Designing a minibinder for a bacterial mannose-6-phosphate isomerase

How can a small helical protein grip a surface that mixes greasy side chains with charges and exposed backbone? Covering nonpolar groups is generally favorable, but each polar group stripped of water needs a new partner. That is the problem posed by this site on a bacterial mannose-6-phosphate isomerase of the cupin superfamily.

Target sequence: MKTTKTLFLLFTVIAIGFSACAQEDKRPLMGNSYGIINIEEYVTLLPKSHNGIIKDIRLLDREHAGVRIFRLYDEVPMHYHAKSDAYLYILNGKAEFYVADKGPVVAGRGDLLFWGKGTAHGNGKILEGPLDVLVFDAIARDPSDVIWVDPATQKKFLGN

Starting binder, 64 residues: MFSHENFFSRDYLRKIIENSRPSLEQYAEFFPDDGRAQKFLDKIDDFDNWTAEEVDDLLDFMSF

Co-folded model of the target and the binder:
Amino acid sequence: MKTTKTLFLLFTVIAIGFSACAQEDKRPLMGNSYGIINIEEYVTLLPKSHNGIIKDIRLLDREHAGVRIFRLYDEVPMHYHAKSDAYLYILNGKAEFYVADKGPVVAGRGDLLFWGKGTAHGNGKILEGPLDVLVFDAIARDPSDVIWVDPATQKKFLGN
Amino acid sequence: MFSHENFFSRDYLRKIIENSRPSLEQYAEFFPDDGRAQKFLDKIDDFDNWTAEEVDDLLDFMSF
């Protein structure tokens, strides 16, 4: 199966160093069982503005872990995951974070945030933009494992 | 412009996107004034006809 190429040259440079074939669904998504990824090169692909909350780049989806980066553009409602822990290293910026019943906690470049399965979390105001985050998910983020907190309950987490 | 189809097969992306339905349904129920989740739900069964940009838009929306 050929990978669909984009119009931007940068996308094709991060080529697949990959073992092949009809089994691609079981392969590492960015290459073999090893490699080097320059995160800052991918940060340059995150747009300055976006008509949405988040822009996400999935770098790896491995059996026990996922690696992605994202930029936030707006606040994120409280949610949690039943199947994965998350570890967030802030690459750029500073923002309000809500974790469990704590918030807002201000975190910025150089901070590591983490939360386990079932721990509700969300984002408040972006205090210094751009807010760029490197994420390790254990296991890789499955969209079905994004569980939203209902609006009435969200007030408990927003610390009003 | 970044495209996940440069790194992941379309079959893999279909699988993870098709898994998003329960979370999209919950979002649409909880945040009815935000129509983005419902827009994805209205076309999610037509994934084979999505552009790479449409795939990326949903992956962004569900990357939390």

Every structure and outcome here reflects how a prediction model sees the interface, not a laboratory measurement. Each step mutates the binder and compares it with the parent sequence, the best design so far. Mutations carry forward only when the variant outperforms that parent.

Step 1. Binder Tyr27, in helix 1, rests against target Trp148. What does the larger ring of Y27W do? Result: The variant matches the parent sequence in silico. Trp27 keeps that contact and reaches target Ile53 and Pro77, but contacts with target Pro143 and Pro151 are lost elsewhere, perhaps cancelling the gain.

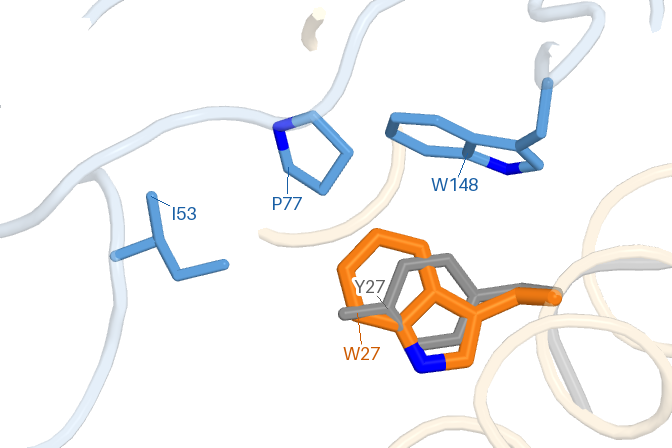
Y27W, with the old side chain gray, the new one orange, and target Ile53, Pro77 and Trp148 blue. The close-ups each come from a single predicted structure, whose polar contacts are dashed; the description keeps to bonds found in a majority of the models.

Step 2. What if Y27M puts a flexible chain in place of the ring on target Trp148? Result: It underperforms in silico. Met27 still touches the tryptophan, while binder Met62 leaves target Val146. The contacts offer no clear explanation.

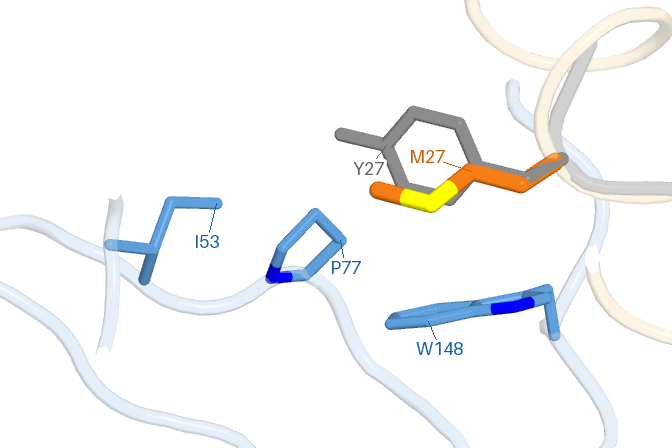
Y27M beside target Ile53, Pro77 and Trp148.

Step 3. Binder Phe30 lies along the target from Trp148 to Pro151, sharing the tryptophan with binder Tyr27. How do Y27V and F30W fare together? Result: The pair underperforms by a wide margin in silico. The model cannot place this binder reliably, so there are no contacts to interpret, and neither mutation can be singled out.

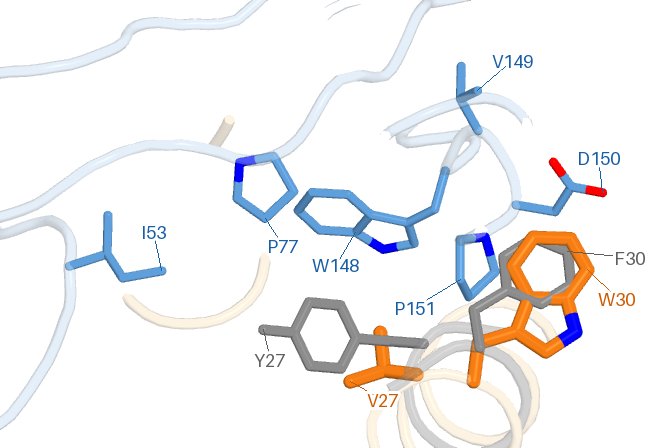
Y27V and F30W with target Ile53, Pro77 and Trp148 through Pro151.

Step 4. Binder Ser23 hydrogen-bonds to target Trp148 and the Val146 backbone. In helix 3, binder Asp60 forms a salt bridge with target Lys55 and bonds to the Asp56 backbone. What follows from S23Y and D60Y? Result: This design underperforms in silico. Both tyrosines lie against the old partners without those polar bonds, and the binder shifts. Either mutation could be responsible.

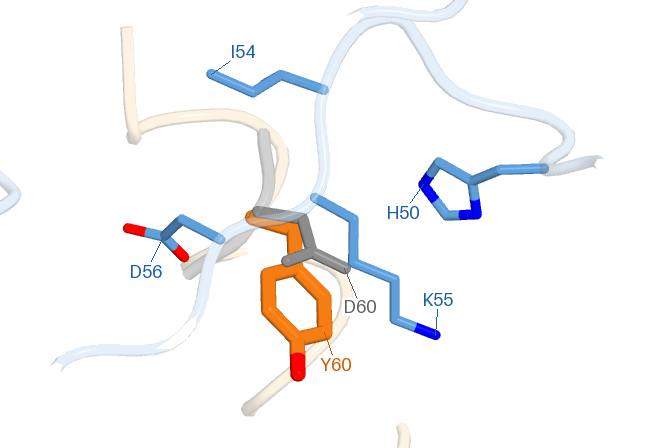
D60Y near target His50, Ile54, Lys55 and Asp56.

Step 5. Next to the bonds from binder Ser23 to target Val146 and Trp148, binder Gln26 bonds to the tryptophan's backbone. What happens with S23A and Q26K? Result: In silico, little changes. Ala23 bonds to target Trp148 through its own backbone, and Lys26 only grazes it. The original side-chain bonds appear dispensable here.

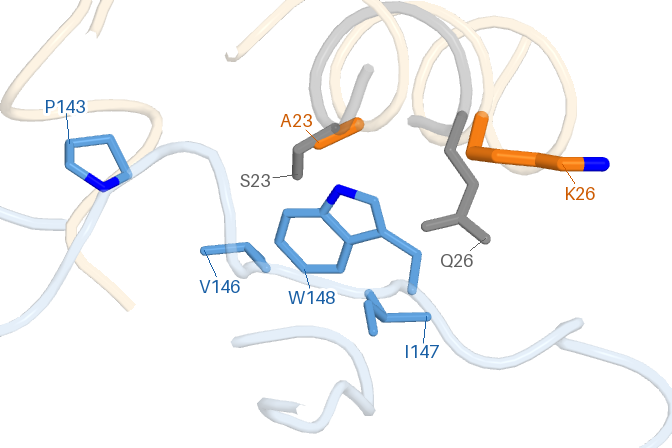
S23A and Q26K beside target Val146, Ile147 and Trp148.

Step 6. How does F30T fare, putting a small polar side chain where a ring covers target Trp148 through Pro151? Result: It holds level in silico. Thr30 touches only target Pro151. New contacts elsewhere, including binder Leu59 against target Pro143, may compensate.

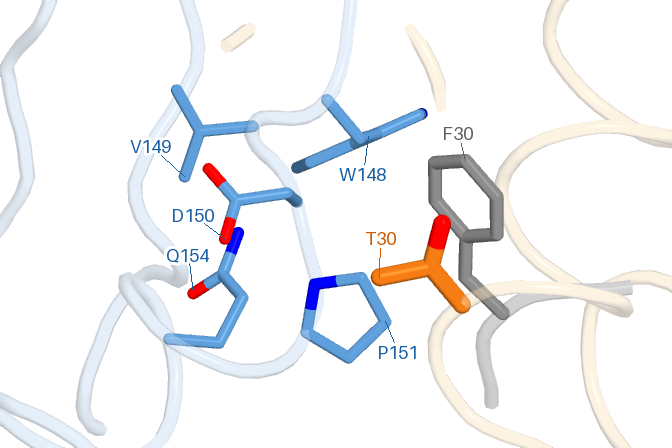
F30T with target Trp148 through Pro151 and Gln154.

Step 7. Binder Phe7, in the opening loop, touches target Met30 and Tyr42, while binder Tyr27 meets target Trp148. What do F7I and Y27I do? Result: The variant roughly ties with the parent sequence in silico. In a shifted pose, Ile7 keeps target Met30 and Ile27 keeps target Trp148, suggesting that neither position strictly needs a ring.

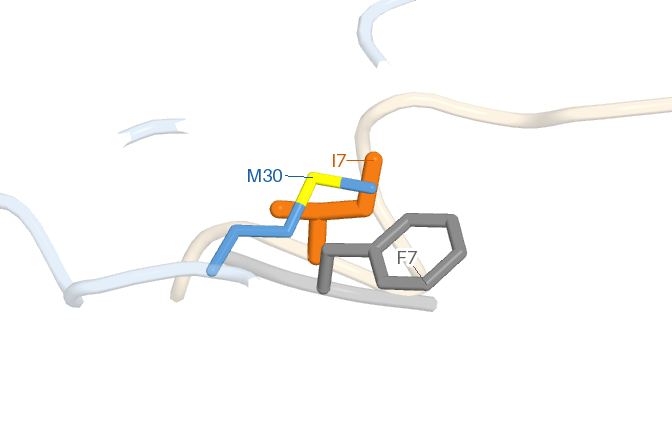
F7I beside target Met30, with the old binder overlaid on the new pose.

Step 8. Binder Met1 has no lasting partner, and binder Phe30 covers target Trp148 through Pro151, including acidic Asp150. What comes of M1A and F30K? Result: Together they underperform severely in silico. Lys30 forms a salt bridge with target Asp150, but binder Ser23 loses its bond to target Trp148. The lysine is the likelier cause, possibly because its charge is costly to pull out of water, though it is not tested alone.

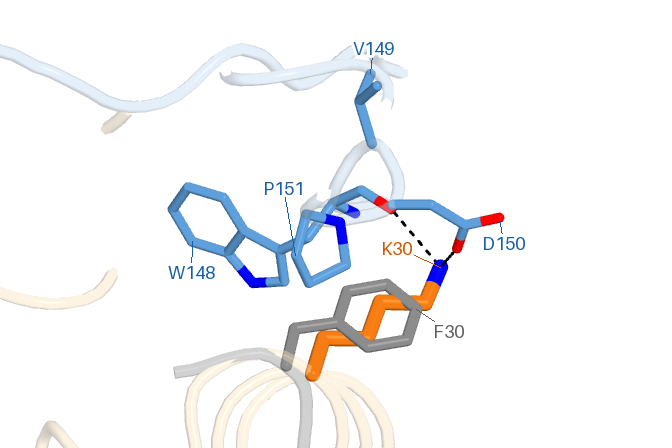
F30K against target Trp148, Val149, Asp150 and Pro151.

Step 9. In helix 3, binder Leu59 makes no consistent contact, while Asp60 engages target Lys55 and Asp56. How do L59I and D60Y fare? Result: The pair outperforms in silico and gives the new parent sequence. Ile59 reaches target Pro143, and Tyr60 leans on target Lys55. Binder residues 62 to 64 gain hydrogen bonds to target Arg141, Asp56 and Arg68, so a better-seated tail may outweigh the lost salt bridge. Neither mutation earns the credit alone.

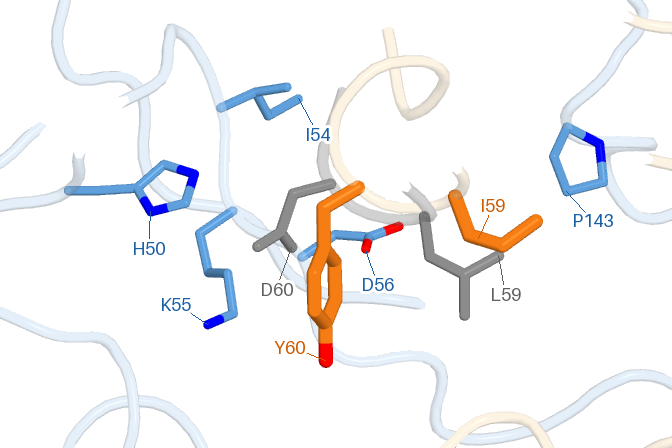
L59I and D60Y with target Lys55, Asp56 and Pro143.

Step 10. Binder Arg36, in helix 2, touches target Ile53, and binder Phe30 still spans target Trp148 through Pro151. What about F30V with R36L? Result: The combination underperforms in silico. Val30 keeps only target Asp150 and Pro151, and Leu36 has no regular partner. Lost packing at either site could account for this.

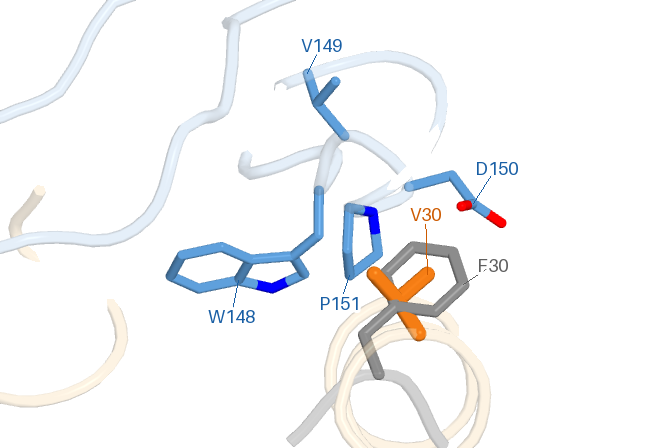
F30V alongside target Trp148 through Pro151.

Step 11. What does S23F do to the serine's meeting point with target Val146 and Trp148? Result: It underperforms heavily in silico. Phe23 touches both residues but hydrogen-bonds to neither. Since the alanine variant holds level and the tyrosine variant falls behind, bulk seems a likelier problem than the missing hydroxyl.

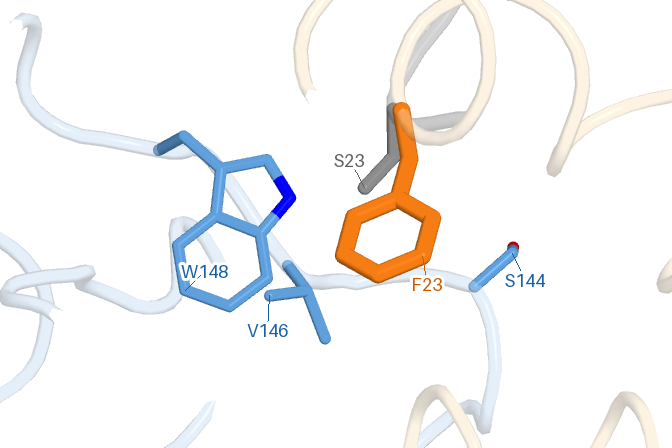
S23F near target Ser144, Val146 and Trp148.

Step 12. Binder Gln26 bonds to the backbone of target Trp148, and binder Tyr60 rests on target Lys55. What happens when Q26E and Y60D make both acidic? Result: In silico, the design underperforms by a large margin. Glu26 keeps the glutamine's contacts and Asp60 regains its salt bridge, while the tail loses bonds to target Arg68 and Arg141 and gains one to His81. These exchanges do not readily explain so large a drop.

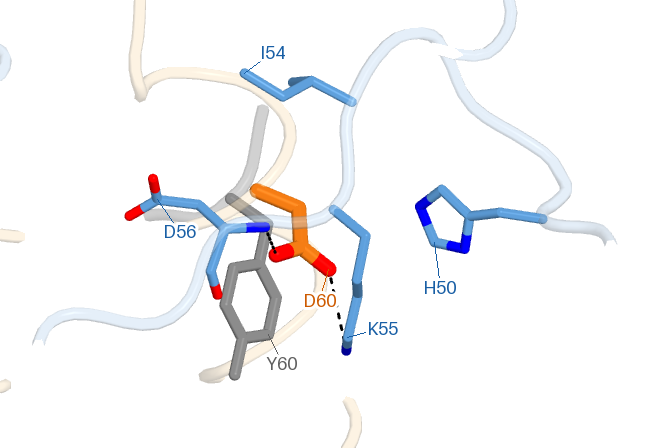
Y60D beside target His50, Ile54, Lys55 and Asp56.

Step 13. How does helix 1 respond to Y27P, where tyrosine meets target Trp148? Result: The mutation underperforms in silico. Pro27 still touches the tryptophan, but the bonds of nearby binder Ser23 rearrange. Proline lacks the amide hydrogen that a helix uses, so local distortion is plausible.

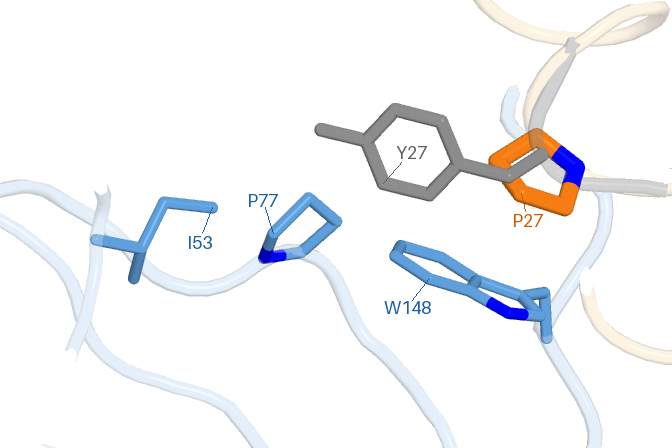
Y27P with target Ile53, Pro77 and Trp148.

Step 14. What if Y60A trims the ring lying on target Lys55 to a methyl group? Result: Alanine underperforms in silico. Ala60 touches target Ile54, Lys55 and Asp56, but binder Met62 and Ser63 lose the hydrogen bonds gained in step 9. In this background, tyrosine may help position the tail.

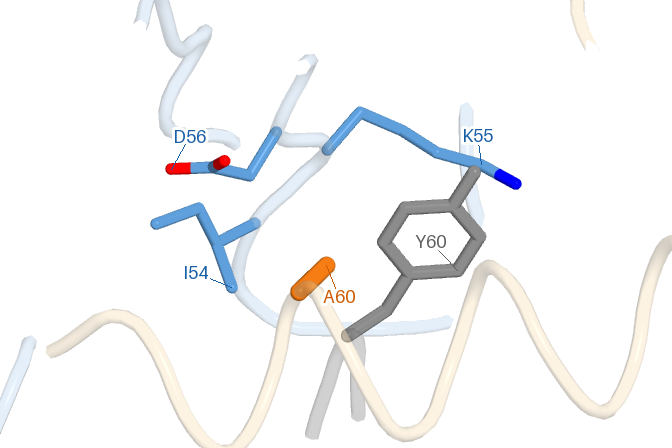
Y60A next to target Ile54, Lys55 and Asp56.

Step 15. What is the effect of R36N, which shortens and neutralizes the side chain on target Ile53? Result: Performance in silico is about the same. Asn36 preserves that contact, suggesting that the positive charge is not essential.

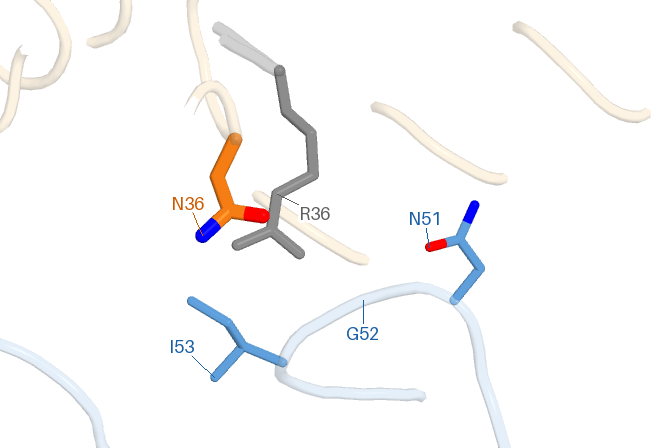
R36N near target Asn51, Gly52 and Ile53.

Step 16. In the current parent sequence, loop residue Phe2 has no stable partner, while Arg36 meets target Ile53. How do F2I and R36S fare? Result: They keep pace in silico. Ile2 brushes target Tyr42, and Ser36 loses touch with the target. That loss seems tolerable, although binder Met1 may compensate by reaching target Lys55 and Ile57.

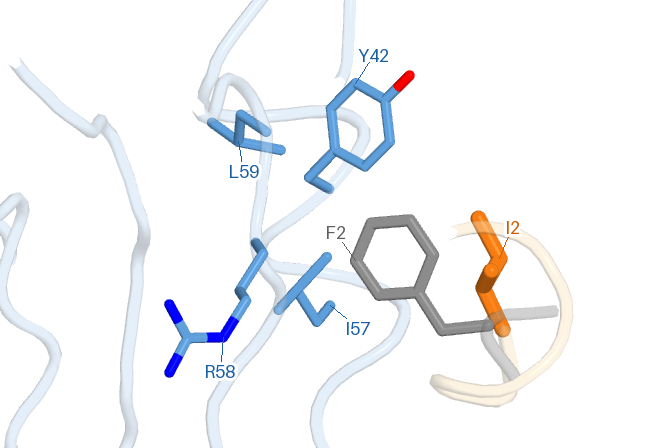
F2I with target Tyr42, Ile57, Arg58 and Leu59.

Step 17. Binder Phe7 now touches only target Met30. What does the smaller side chain of F7V do? Result: It outperforms in silico, and Val7 joins the parent sequence. Valine keeps the same partner and no other contact changes, so the contacts leave the gain unexplained.

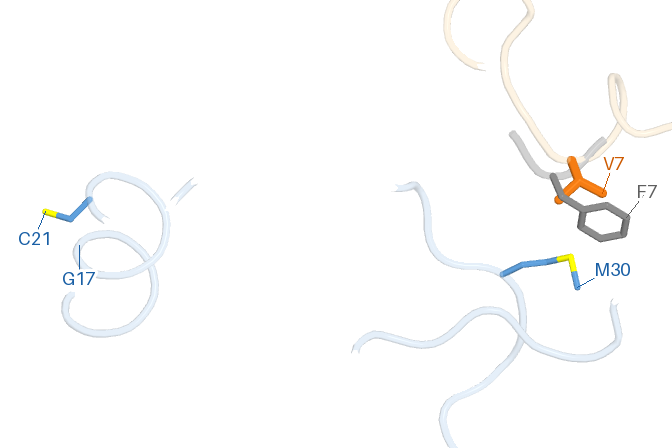
F7V beside target Gly17, Cys21 and Met30.

Step 18. Just past helix 1, binder Phe31 touches target Pro77, Trp148 and Pro151. In the tail, binder Ser63 bonds to target Asp56 and, through its backbone, to Arg68. What follows from F31T and S63Y? Result: The variant underperforms sharply in silico. Tyr63 contacts a broad patch and bonds to target Arg58 and Arg141, but Thr31 disengages and binder Met62 loses target Arg141 and Pro143. The missing ring, a crowded tail or both may be responsible.

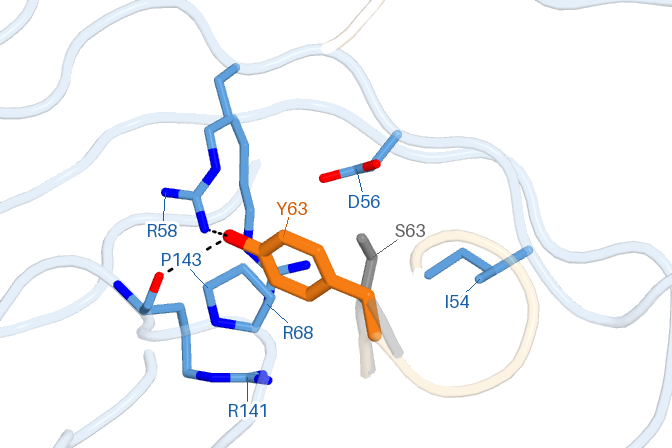
S63Y among target Asp56, Arg58, Arg68, Arg141 and Pro143.

Step 19. Binder Tyr60 lies on target Lys55, and the terminal binder Phe64 sits among target Ile53, Ile54, Val76, His79, Val146 and Trp148. What do Y60D and F64V do together? Result: This pair outperforms in silico and is kept. Asp60 recovers its bonds to target Lys55 and Asp56. Val64 keeps all those neighbors but the isoleucines, and its backbone bonds to target His81 and Arg141. Since Y60D also appears in the unfavorable step 12, its effect may depend on its companion, with valine perhaps fitting the pocket more easily.

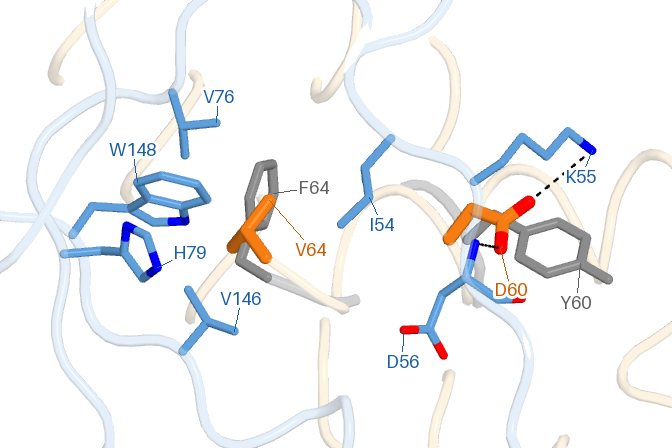
Y60D and F64V with target Lys55, Asp56, Val76, His79, Val146 and Trp148.

The best design of the series differs from the start by F7V, L59I and F64V, with position 60 back at aspartate. It far outperforms the starting binder in silico, and its interface is predicted with confidence.

Final sequence: MFSHENVFSRDYLRKIIENSRPSLEQYAEFFPDDGRAQKFLDKIDDFDNWTAEEVDDLIDFMSV

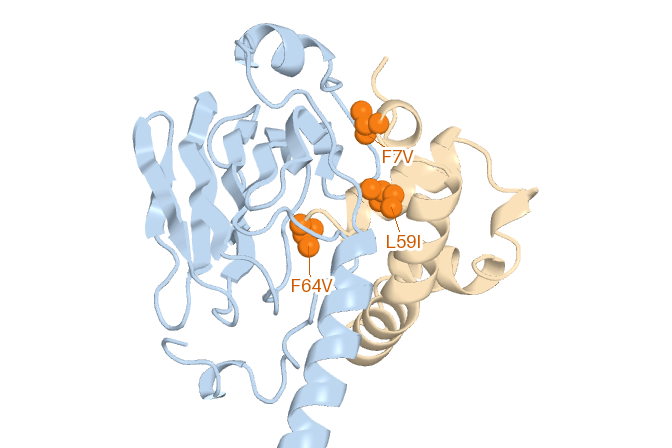
The final complex, with the target pale blue, the binder pale orange, and side chains that differ from the start as orange spheres.

What does this target want from a binder? The predictions favor surrounding target Trp148 with binder positions 23, 26, 27, 30 and 31. Position 23 does best small, as serine or alanine, and glutamine at 26 supplies a bond to the target backbone. Tyrosine suits 27, where variants with tryptophan or isoleucine also hold level. Phenylalanines at 30 and 31 cover the nearby target prolines, although threonine is tolerated at 30.

The other modelled anchor is the binder's C-terminal end. The favored combination has isoleucine at 59, aspartate at 60 facing target Lys55, serine at 63, and valine at 64 in the pocket by target Val76 and His79, with the tail's backbone bonded to target Arg68, His81 and Arg141. At the edges, valine at binder position 7 suits target Met30, and position 36 accepts smaller polar residues.

The predictions argue against rings at binder position 23, proline or methionine at 27, and alanine at 60. Glutamate at 26, valine at 27, lysine, tryptophan or valine at 30, threonine at 31, leucine at 36 and tyrosine at 63 deserve caution, though each appears only alongside another mutation. Throughout, an added contact or salt bridge is no guarantee of better predicted binding.